Mutating a nanobody against small ubiquitin-related modifier

The starting design was a 124-residue nanobody modelled against small ubiquitin-related modifier (SUMO), where it sat on an acidic patch made mostly of loops and strands. All structures here were computer-generated, and every effect on binding was predicted from them rather than measured.

Target sequence: MSDQEAKPSTEDLGDRMEGEYIKLKVTGQDSTEIHLKVKMTTHLKKLKESHCQRQGVPMNSLRFLFEGQRIADNHTPKELGMEEEDVIEVYQEQTGSFNSL

Starting nanobody: EVQVVESGGGLVQPGGSLRLSCAASGFSSSYIITSMAWYRQAPGNQHERVAIIDLTGTTNYRDSVKGRFTISRDNAKNTGYLQMNSLKSEDTAVYYCATRIAPPDNLLARKKYWGQGTQVTVSS

The two are predicted to dock like this:
């Protein structure tokens, strides 16, 4: 059974398109920059866990932002439309409760 | 309806400079522009991103334009700019502005809007 043919509108590079990875920049508040390759379909929880492990801190101690907005654990680079060299910014999670009016 | 309008393209000699502008309008004030980016496409090529700036001011550039191009944005005017210096013939392309606009704290609802493009020609 052979029904596969190349579509003229796609950037199909064979193996490069399947399980494609992109390189993301992860930047801390101290201007450190770490480059991570992430599969377009993986949950970004894995990136968060990897970064926290590398930093020696608990998972819930950092928050991860893309374009100024918080990344949820189940987000993927594909559904957020991330591209090569996009930046994820990392901040300390706020530890106090907000109790003023 | 969201509109993205580029301006500032033209013909320039090698080594010259141009400044592109990108104005975004037609969306609710409760939405935010999470990023503004410039892409370019020469005939027969796929488009490529040359610069991006997000709402926090973080920028990223394609290696071939680093040090020559500077992206900026004016959030009060919903306008972005691309200052292009030391232009080379290989910079000749149609330049497109892309804006990404989302409700607050909802990255999955983020949408990308393209302008019509502005021609940049670098030729002696």
């Amino acid at each position: 059974m052979s029904d596969q043919e190349a579509k003229p509108s796609t950037e199909d590079l064979g193996d490069r398109m399947e399980g494609e990875y992109i390189k993301l920049k992860v930047t801390g508040q101290d201007s450190t920059e770490i480059h991570l390759k992430v599969k377009m379909t993986t949950h970004l929880k894995k990136l968060k866990e990897s970064h926290c492990q590398r930093q020696g801190v608990p998972m819930n101690s950092l928050r991860f932002l893309f374009e100024g907005q918080r990344i949820a654990d189940n987000h993927t680079p594909k559904e957020l439309g991330m591209e090569e060299e996009d930046v994820i910014e990392v901040y300390q999670e706020q530890t106090g409760s907000f109790n003023s009016l | 309806e969201v509109q993205v309008v580029e301006s500032g393209g033209g013909l320039v000699q090698p080594g010259g400079s141009l400044r592109l502008s990108c104005a975004a309008s037609g969306f609710s004030s409760s939405y935010i522009i999470t990023s503004m980016a410039w892409y370019r496409q020469a005939p027969g090529n796929q488009h490529e991103r040359v610069a991006i700036i997000d709402l926090t001011g973080t920028t990223n550039y394609r290696d071939s334009v680093k040090g020559r191009f500077t992206i900026s944005r004016d959030n009060a005017k919903n306008t972005g700019y691309l200052q292009m210096n030391s232009l080379k013939s290989e910079d000749t392309a149609v330049y497109y502005c892309a804006t990404r606009i989302a409700p607050p704290d909802n990255l999955l609802a983020r949408k990308k809007y393209w302008g019509q493009g502005t021609q940049v020609t670098v030729s002696s």

Numbering runs sequentially along each chain, without an antibody scheme. In the binder's CDR1, Thr34 and Ser35 hydrogen-bonded to target Glu67, while CDR2 lay against target Lys25, Val87 and Glu89. Framework Arg49 and CDR3's Arg100, Arg110 and Lys112 formed salt bridges across target Glu67, Glu83 and Asp86. Each design below was built on the best one so far, the current lead, and compared with it.

The first design combined M36F and R110K, which sharply lowered predicted binding. Binder Met36 had no lasting target contact, but Arg110 had paired with target Glu67 and hydrogen-bonded to the Leu80 backbone. The variant could not be placed reliably on the target, and the effects of the two mutations could not be separated.

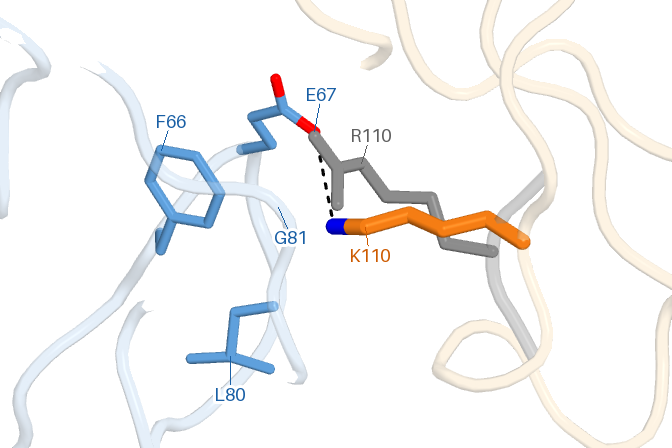
R110K near target Phe66, Glu67 and Leu80, with the old side chain in gray, the new one in orange and target residues in blue. Each close-up shows one of several predicted models, with close polar atoms joined by dashes; the text counts only contacts that most of the models share.

L55R, R100T and A102D, applied to the starting binder, yielded a much looser binder in the prediction, with no dependable pose. Binder Leu55 and Ala102 had only grazed the target, whereas Arg100 had formed salt bridges with target Glu67 and Glu83. Removing that positive charge while adding a negative one nearby probably suited the acidic surface poorly.

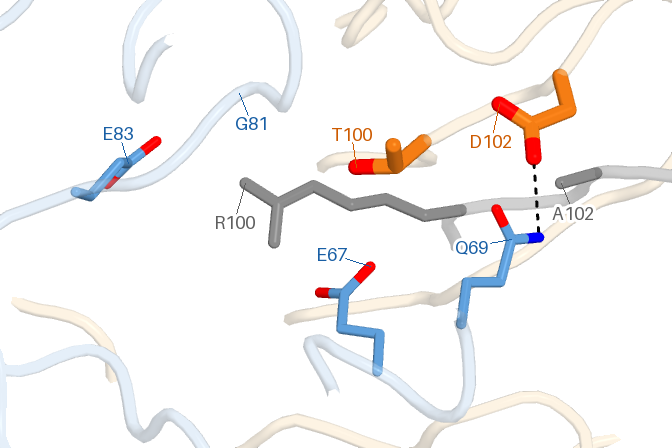
R100T and A102D with target Glu67, Gln69 and Glu83.

Engineered into the current lead, T34I, D54T and L107N roughly preserved predicted binding. Binder Ile34 gave up threonine's hydrogen bond to target Glu67 and rested against Gln69. Thr54 removed a negative charge beside target Glu89, and Asn107 traded packing on target Phe66 for a hydrogen bond to the Arg70 backbone. The pose shifted, and binder Arg49 lost its salt bridge to target Glu83. Gains and losses may have cancelled, and the starting design stayed the lead.

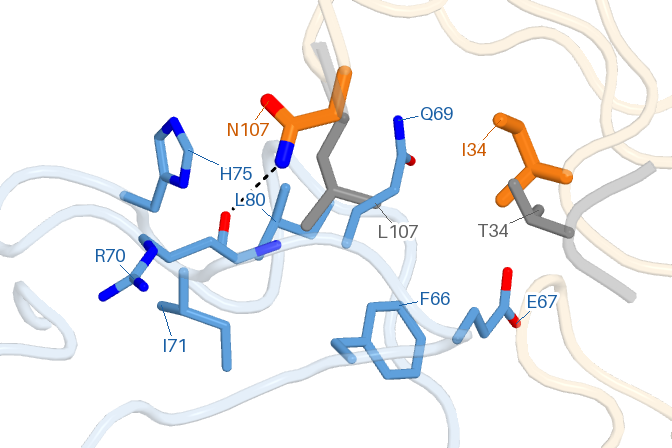
L107N and T34I with target Phe66, Glu67, Gln69, Arg70 and Leu80.

For L55I, predicted binding to the target was higher. Leucine and isoleucine at this CDR2 position both just brushed target Glu67 and Gly68, so the contacts did not explain the gain. A beta-branched side chain might have steadied the loop. This design became the current lead.

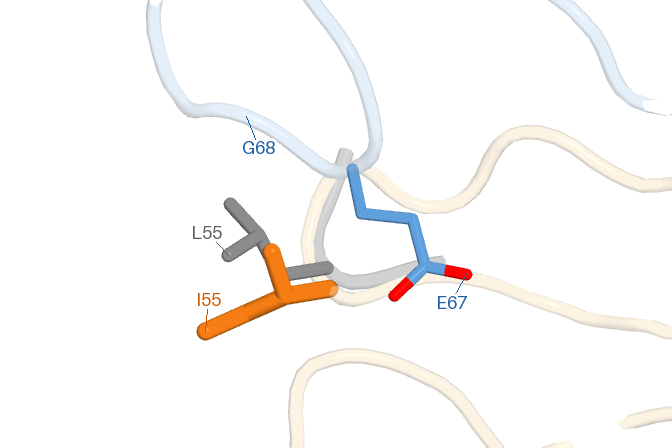
L55I beside target Glu67 and Gly68.

Here R110K, on its own, greatly lowered predicted binding. In the current lead, binder Arg110 lay against target Phe66, paired with Glu67 and donated a hydrogen bond to the Leu80 backbone. Lysine keeps the charge but lacks the flat guanidinium group that can serve several partners at once. No trustworthy pose emerged, suggesting that charge alone was insufficient in this background.

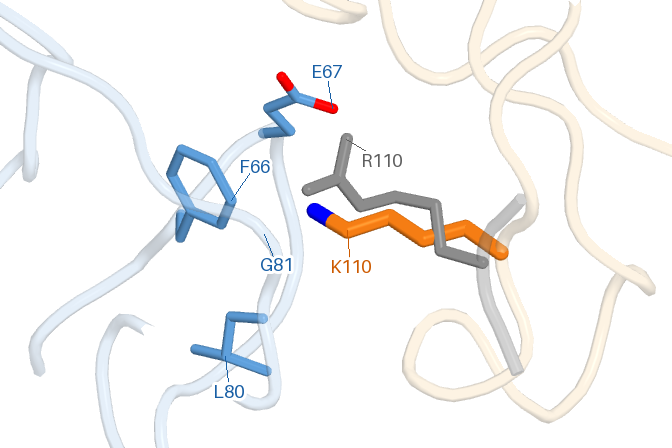
R110K laid onto the earlier design's pose, with target Phe66, Glu67 and Leu80.

Applying T34N, S35Q and R100Y gave a binder expected to be far looser, with no settled position on the target. The binder lost the small hydroxyl side chains that had hydrogen-bonded to target Glu67, along with Arg100's salt bridge to target Glu83. Amides can also donate hydrogen bonds, but their different reach may not have fitted, and tyrosine could not replace the charge.

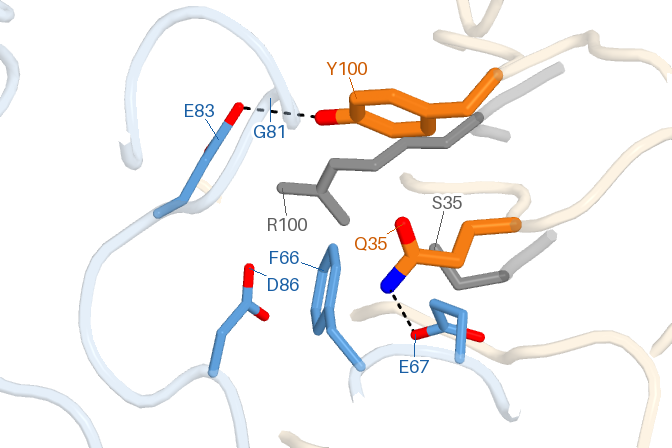
S35Q and R100Y with target Glu67, Glu83 and Asp86.

Built into the current lead, T34Y and L107S loosened modelled binding. Binder Tyr34 only skimmed target Glu67, where threonine had made a hydrogen bond, and Ser107 lost leucine's packing against target Gln69 and Leu80. As the pose moved, binder Arg110 left target Phe66 and Leu80 for Gln69. One replacement may have been too bulky and the other too small.

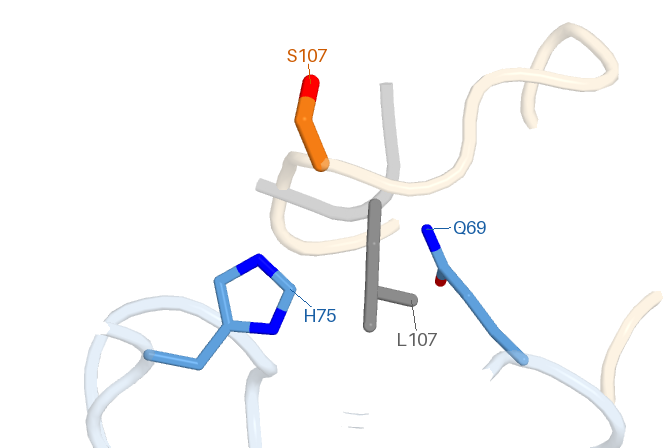
L107S with target Gln69 and His75, the old binder laid onto the new pose.

For T58V, A109D and R110K, computed binding was much lower, and the placement was uncertain. Valine lacks the hydroxyl through which binder Thr58 had bonded to target Glu89, and Ala109 had made no persistent contact. R110K had been very costly alone in this lead, so it could have accounted for the result.

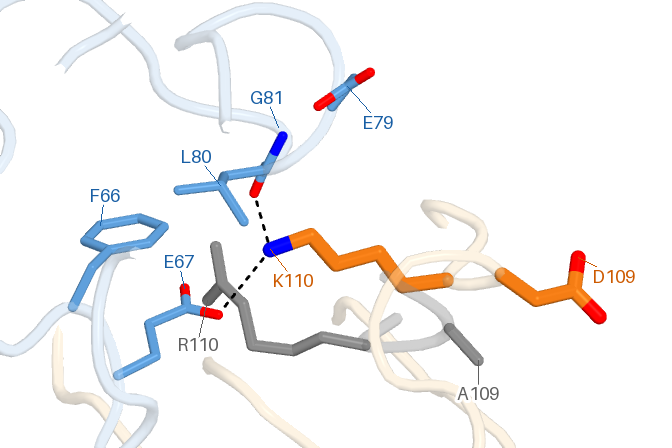
R110K and A109D with target Phe66, Glu67, Glu79 and Leu80.

Together, I55L, T58V and R110K lowered predicted binding steeply. This design undid the earlier gain at binder position 55, removed the hydroxyl facing target Glu89 and replaced the arginine facing target Glu67. Without a reliable pose, the loss could not be divided among them.

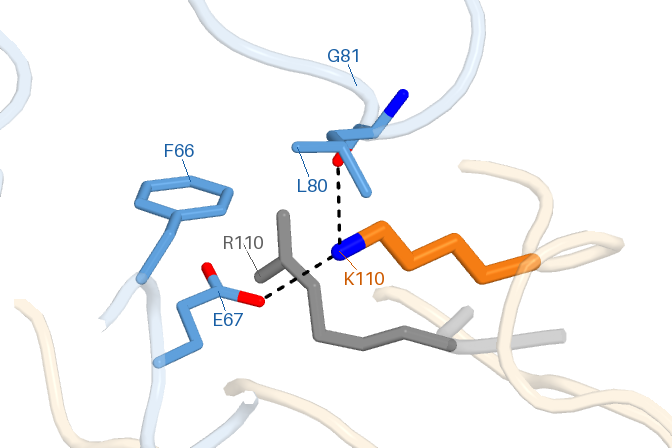
R110K with target Phe66, Glu67, Leu80 and Gly81.

R100A, L108V and R110K, applied to the current lead, yielded a far looser predicted binder that found no convincing fit. All three changed CDR3 contacts. Alanine removed the charge that had paired with target Glu83, valine shortened a side chain resting on target His75 and Glu79, and lysine repeated a substitution already costly by itself.

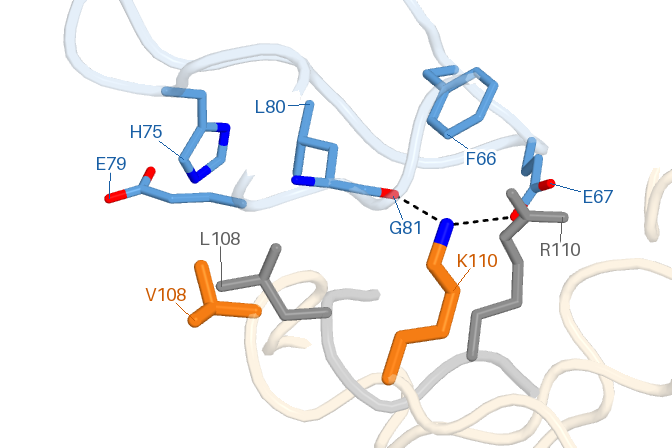
R110K and L108V with target Phe66, Glu67, His75 and Glu79.

Introduced together, T34S, T56D and N60V greatly loosened predicted binding and left the pose unresolved. Binder Asn60 had hydrogen-bonded to target Lys25 and the Glu85 backbone, which a valine side chain cannot do. Asp56 may also have been repelled by target Glu89. Ser34 looked the mildest change, since it retained a hydroxyl for target Glu67, but it was not tested alone.

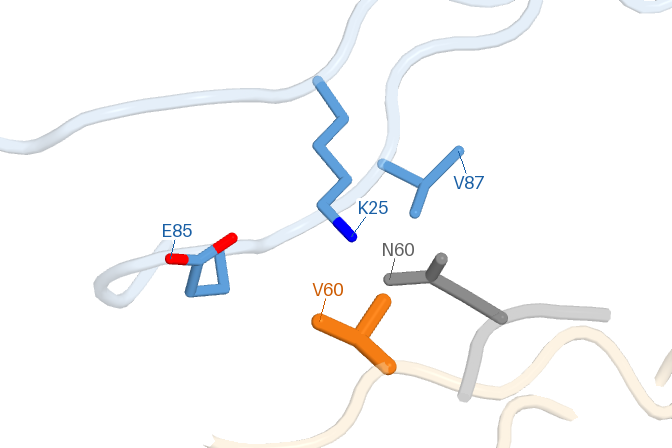
N60V with target Lys25, Glu85 and Val87.

For L108Y, modelled binding was far lower. Binder Leu108 had nestled against target His75 and Glu79, and the tyrosine variant had no credible placement. A larger, rigid ring may not have fitted there, or may have disturbed the shape of CDR3.

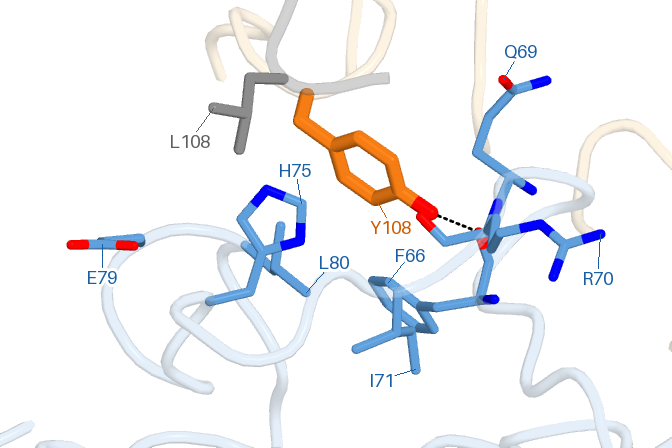
L108Y among target Gln69, His75, Glu79 and Leu80.

Here T58E lowered predicted binding by a wide margin. Binder Thr58 had hydrogen-bonded to target Glu89, so glutamate would have set one carboxylate against another. Repulsion was a likely cause, although there was no dependable pose in which to check it.

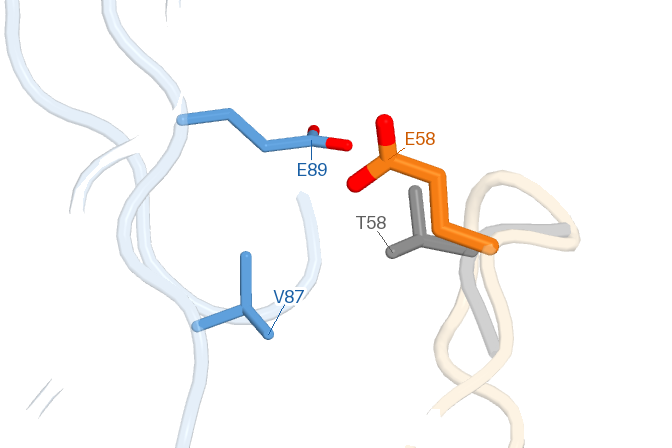
T58E laid onto the earlier design's pose, with target Val87 and Glu89.

M36F, T58I and P104R produced a binder predicted to be much looser, whose position could not be established. Of the binder residues replaced, only Thr58 had held a steady contact, its hydrogen bond to target Glu89. Losing that bond may have mattered, but so may the effect of a bulky Phe36 on the nanobody's own packing, or of removing a proline from CDR3.

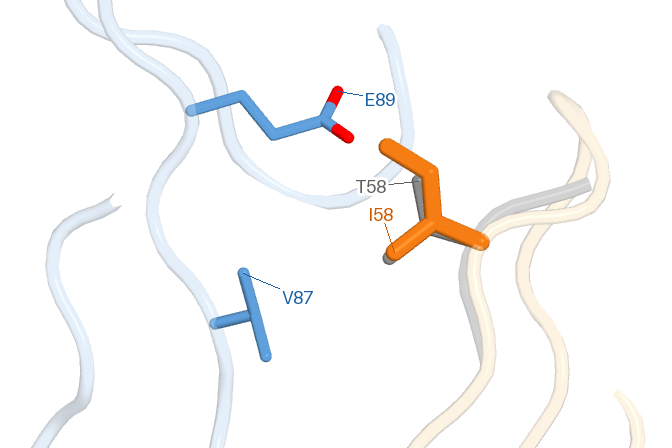
T58I laid onto the earlier design's pose, beside target Val87 and Glu89.

Engineered into the current lead, R110I loosened predicted binding. Binder Ile110 packed against target Leu80 but lost arginine's salt bridge, backbone hydrogen bond and contact with target Phe66. In the shifted pose, binder Arg100 switched from target Glu83 to Asp86. The penalty was smaller than with lysine, so hydrophobic packing may have partly compensated. The lead still carried only L55I.

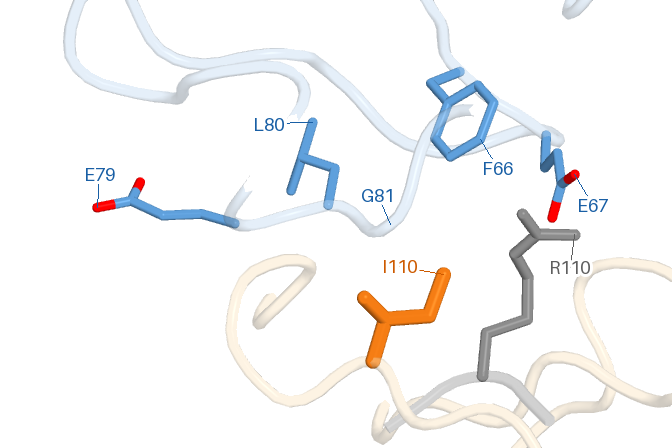
R110I with target Phe66, Glu67 and Leu80.

For D54L, T58V and R110K, predicted binding was higher. Binder Leu54 removed the negative charge near target Glu89 and packed against Glu67 and Val87. Val58 exchanged a hydrogen bond to target Glu89 for packing, while Lys110 kept the contact with target Phe66 and the Glu67 salt bridge but lost the Leu80 backbone bond. The pose also shifted, costing binder Arg49 its pairing with target Glu83.

T58V and R110K had appeared together in two much poorer designs, both retaining Asp54. Relieving the repulsion there may have allowed a pose that accommodated them, though D54L was never tested alone. All three mutations joined L55I in the current lead.

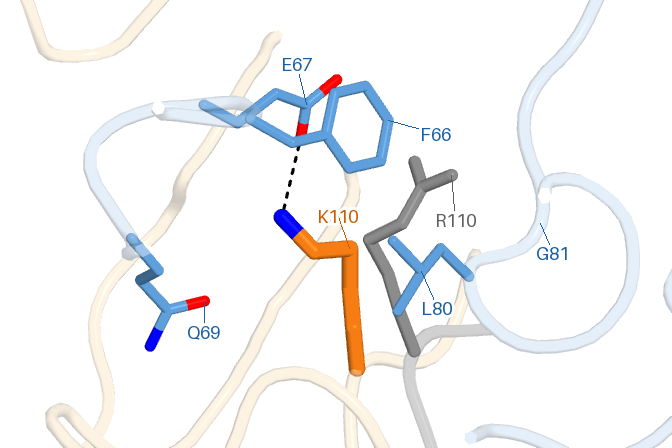
R110K with target Phe66, Glu67, Gln69 and Leu80.

Here P104R and A109D raised predicted binding. Neither new CDR3 residue held a steady target contact, and the backbone hydrogen bond that binder Pro104 had made to target Gln69 in the lead disappeared. The effect was presumably indirect, perhaps through loop shape. As the pose adjusted, binder Arg49 regained target Glu83, Leu54 reached target Glu89, and the Thr59 backbone replaced Asn60 as the hydrogen-bond partner of target Lys25. Both mutations were carried forward.

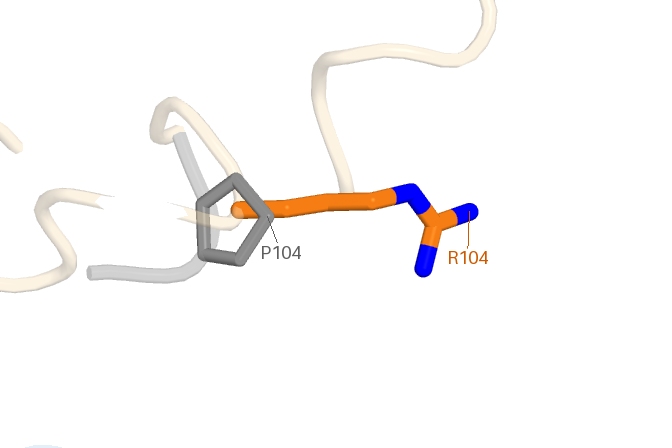
P104R with the old binder laid onto the new pose and no target residue close enough to draw.

R100H, applied to this binder, yielded a far looser binder in the prediction. Binder Arg100 had formed salt bridges with target Glu67, Glu83 and Asp86 and hydrogen-bonded to the Gly81 backbone. His100 made only a hydrogen bond and packing contact with target Glu67, and binder Arg49 lost target Glu83 as the pose moved. Shorter and mostly neutral, histidine apparently could not span this acidic cluster, and it was not kept.

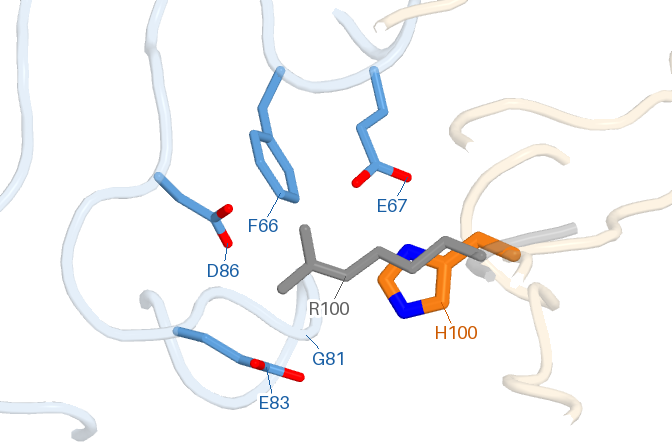
R100H with target Glu67, Gly81, Glu83 and Asp86.

The best design overall carried D54L, L55I, T58V, P104R, A109D and R110K. It was predicted to bind far better than the start, and its interface was modelled with confidence.

Final nanobody: EVQVVESGGGLVQPGGSLRLSCAASGFSSSYIITSMAWYRQAPGNQHERVAIILITGVTNYRDSVKGRFTISRDNAKNTGYLQMNSLKSEDTAVYYCATRIAPRDNLLDKKKYWGQGTQVTVSS

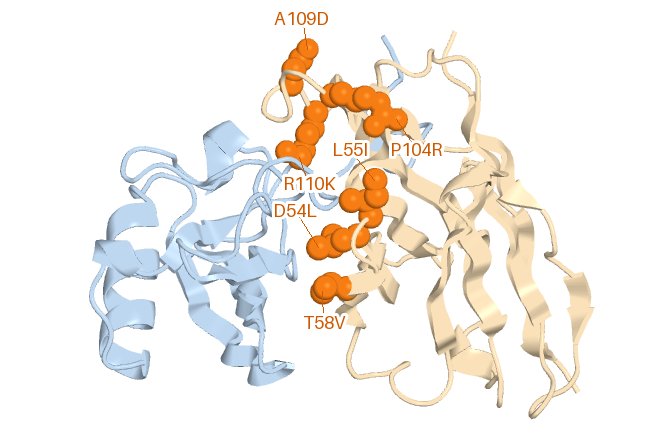
The whole final complex, with the target in pale blue, the binder in pale orange and side chains that differ from the start as orange spheres.

For this face of SUMO, the predictions favored long, positively charged side chains facing target Glu67, Glu83 and Asp86. Binder Arg100 was the clearest case, since every design replacing it fared far worse, and Arg49, Lys112 and the hydrogen bond from Tyr39 supported the same network. The best design also kept small hydroxyl side chains at binder positions 34 and 35 for target Glu67, Asn60 for target Glu85, and leucines at 107 and 108, which ended up against target Gly68 and Gln69.

In CDR2, the predictions favored isoleucine at 55 and, as part of a combination, Leu54 and Val58 lying across target Val87 and Glu89. Binder position 110 did best with arginine while Asp54 remained, and lysine succeeded only alongside Leu54 and Val58. Arg104 and Asp109 helped as a pair without steady contacts of their own. The predictions argued against acidic side chains facing target Glu89, tyrosine at binder position 108, and assuming that arginine and lysine are interchangeable.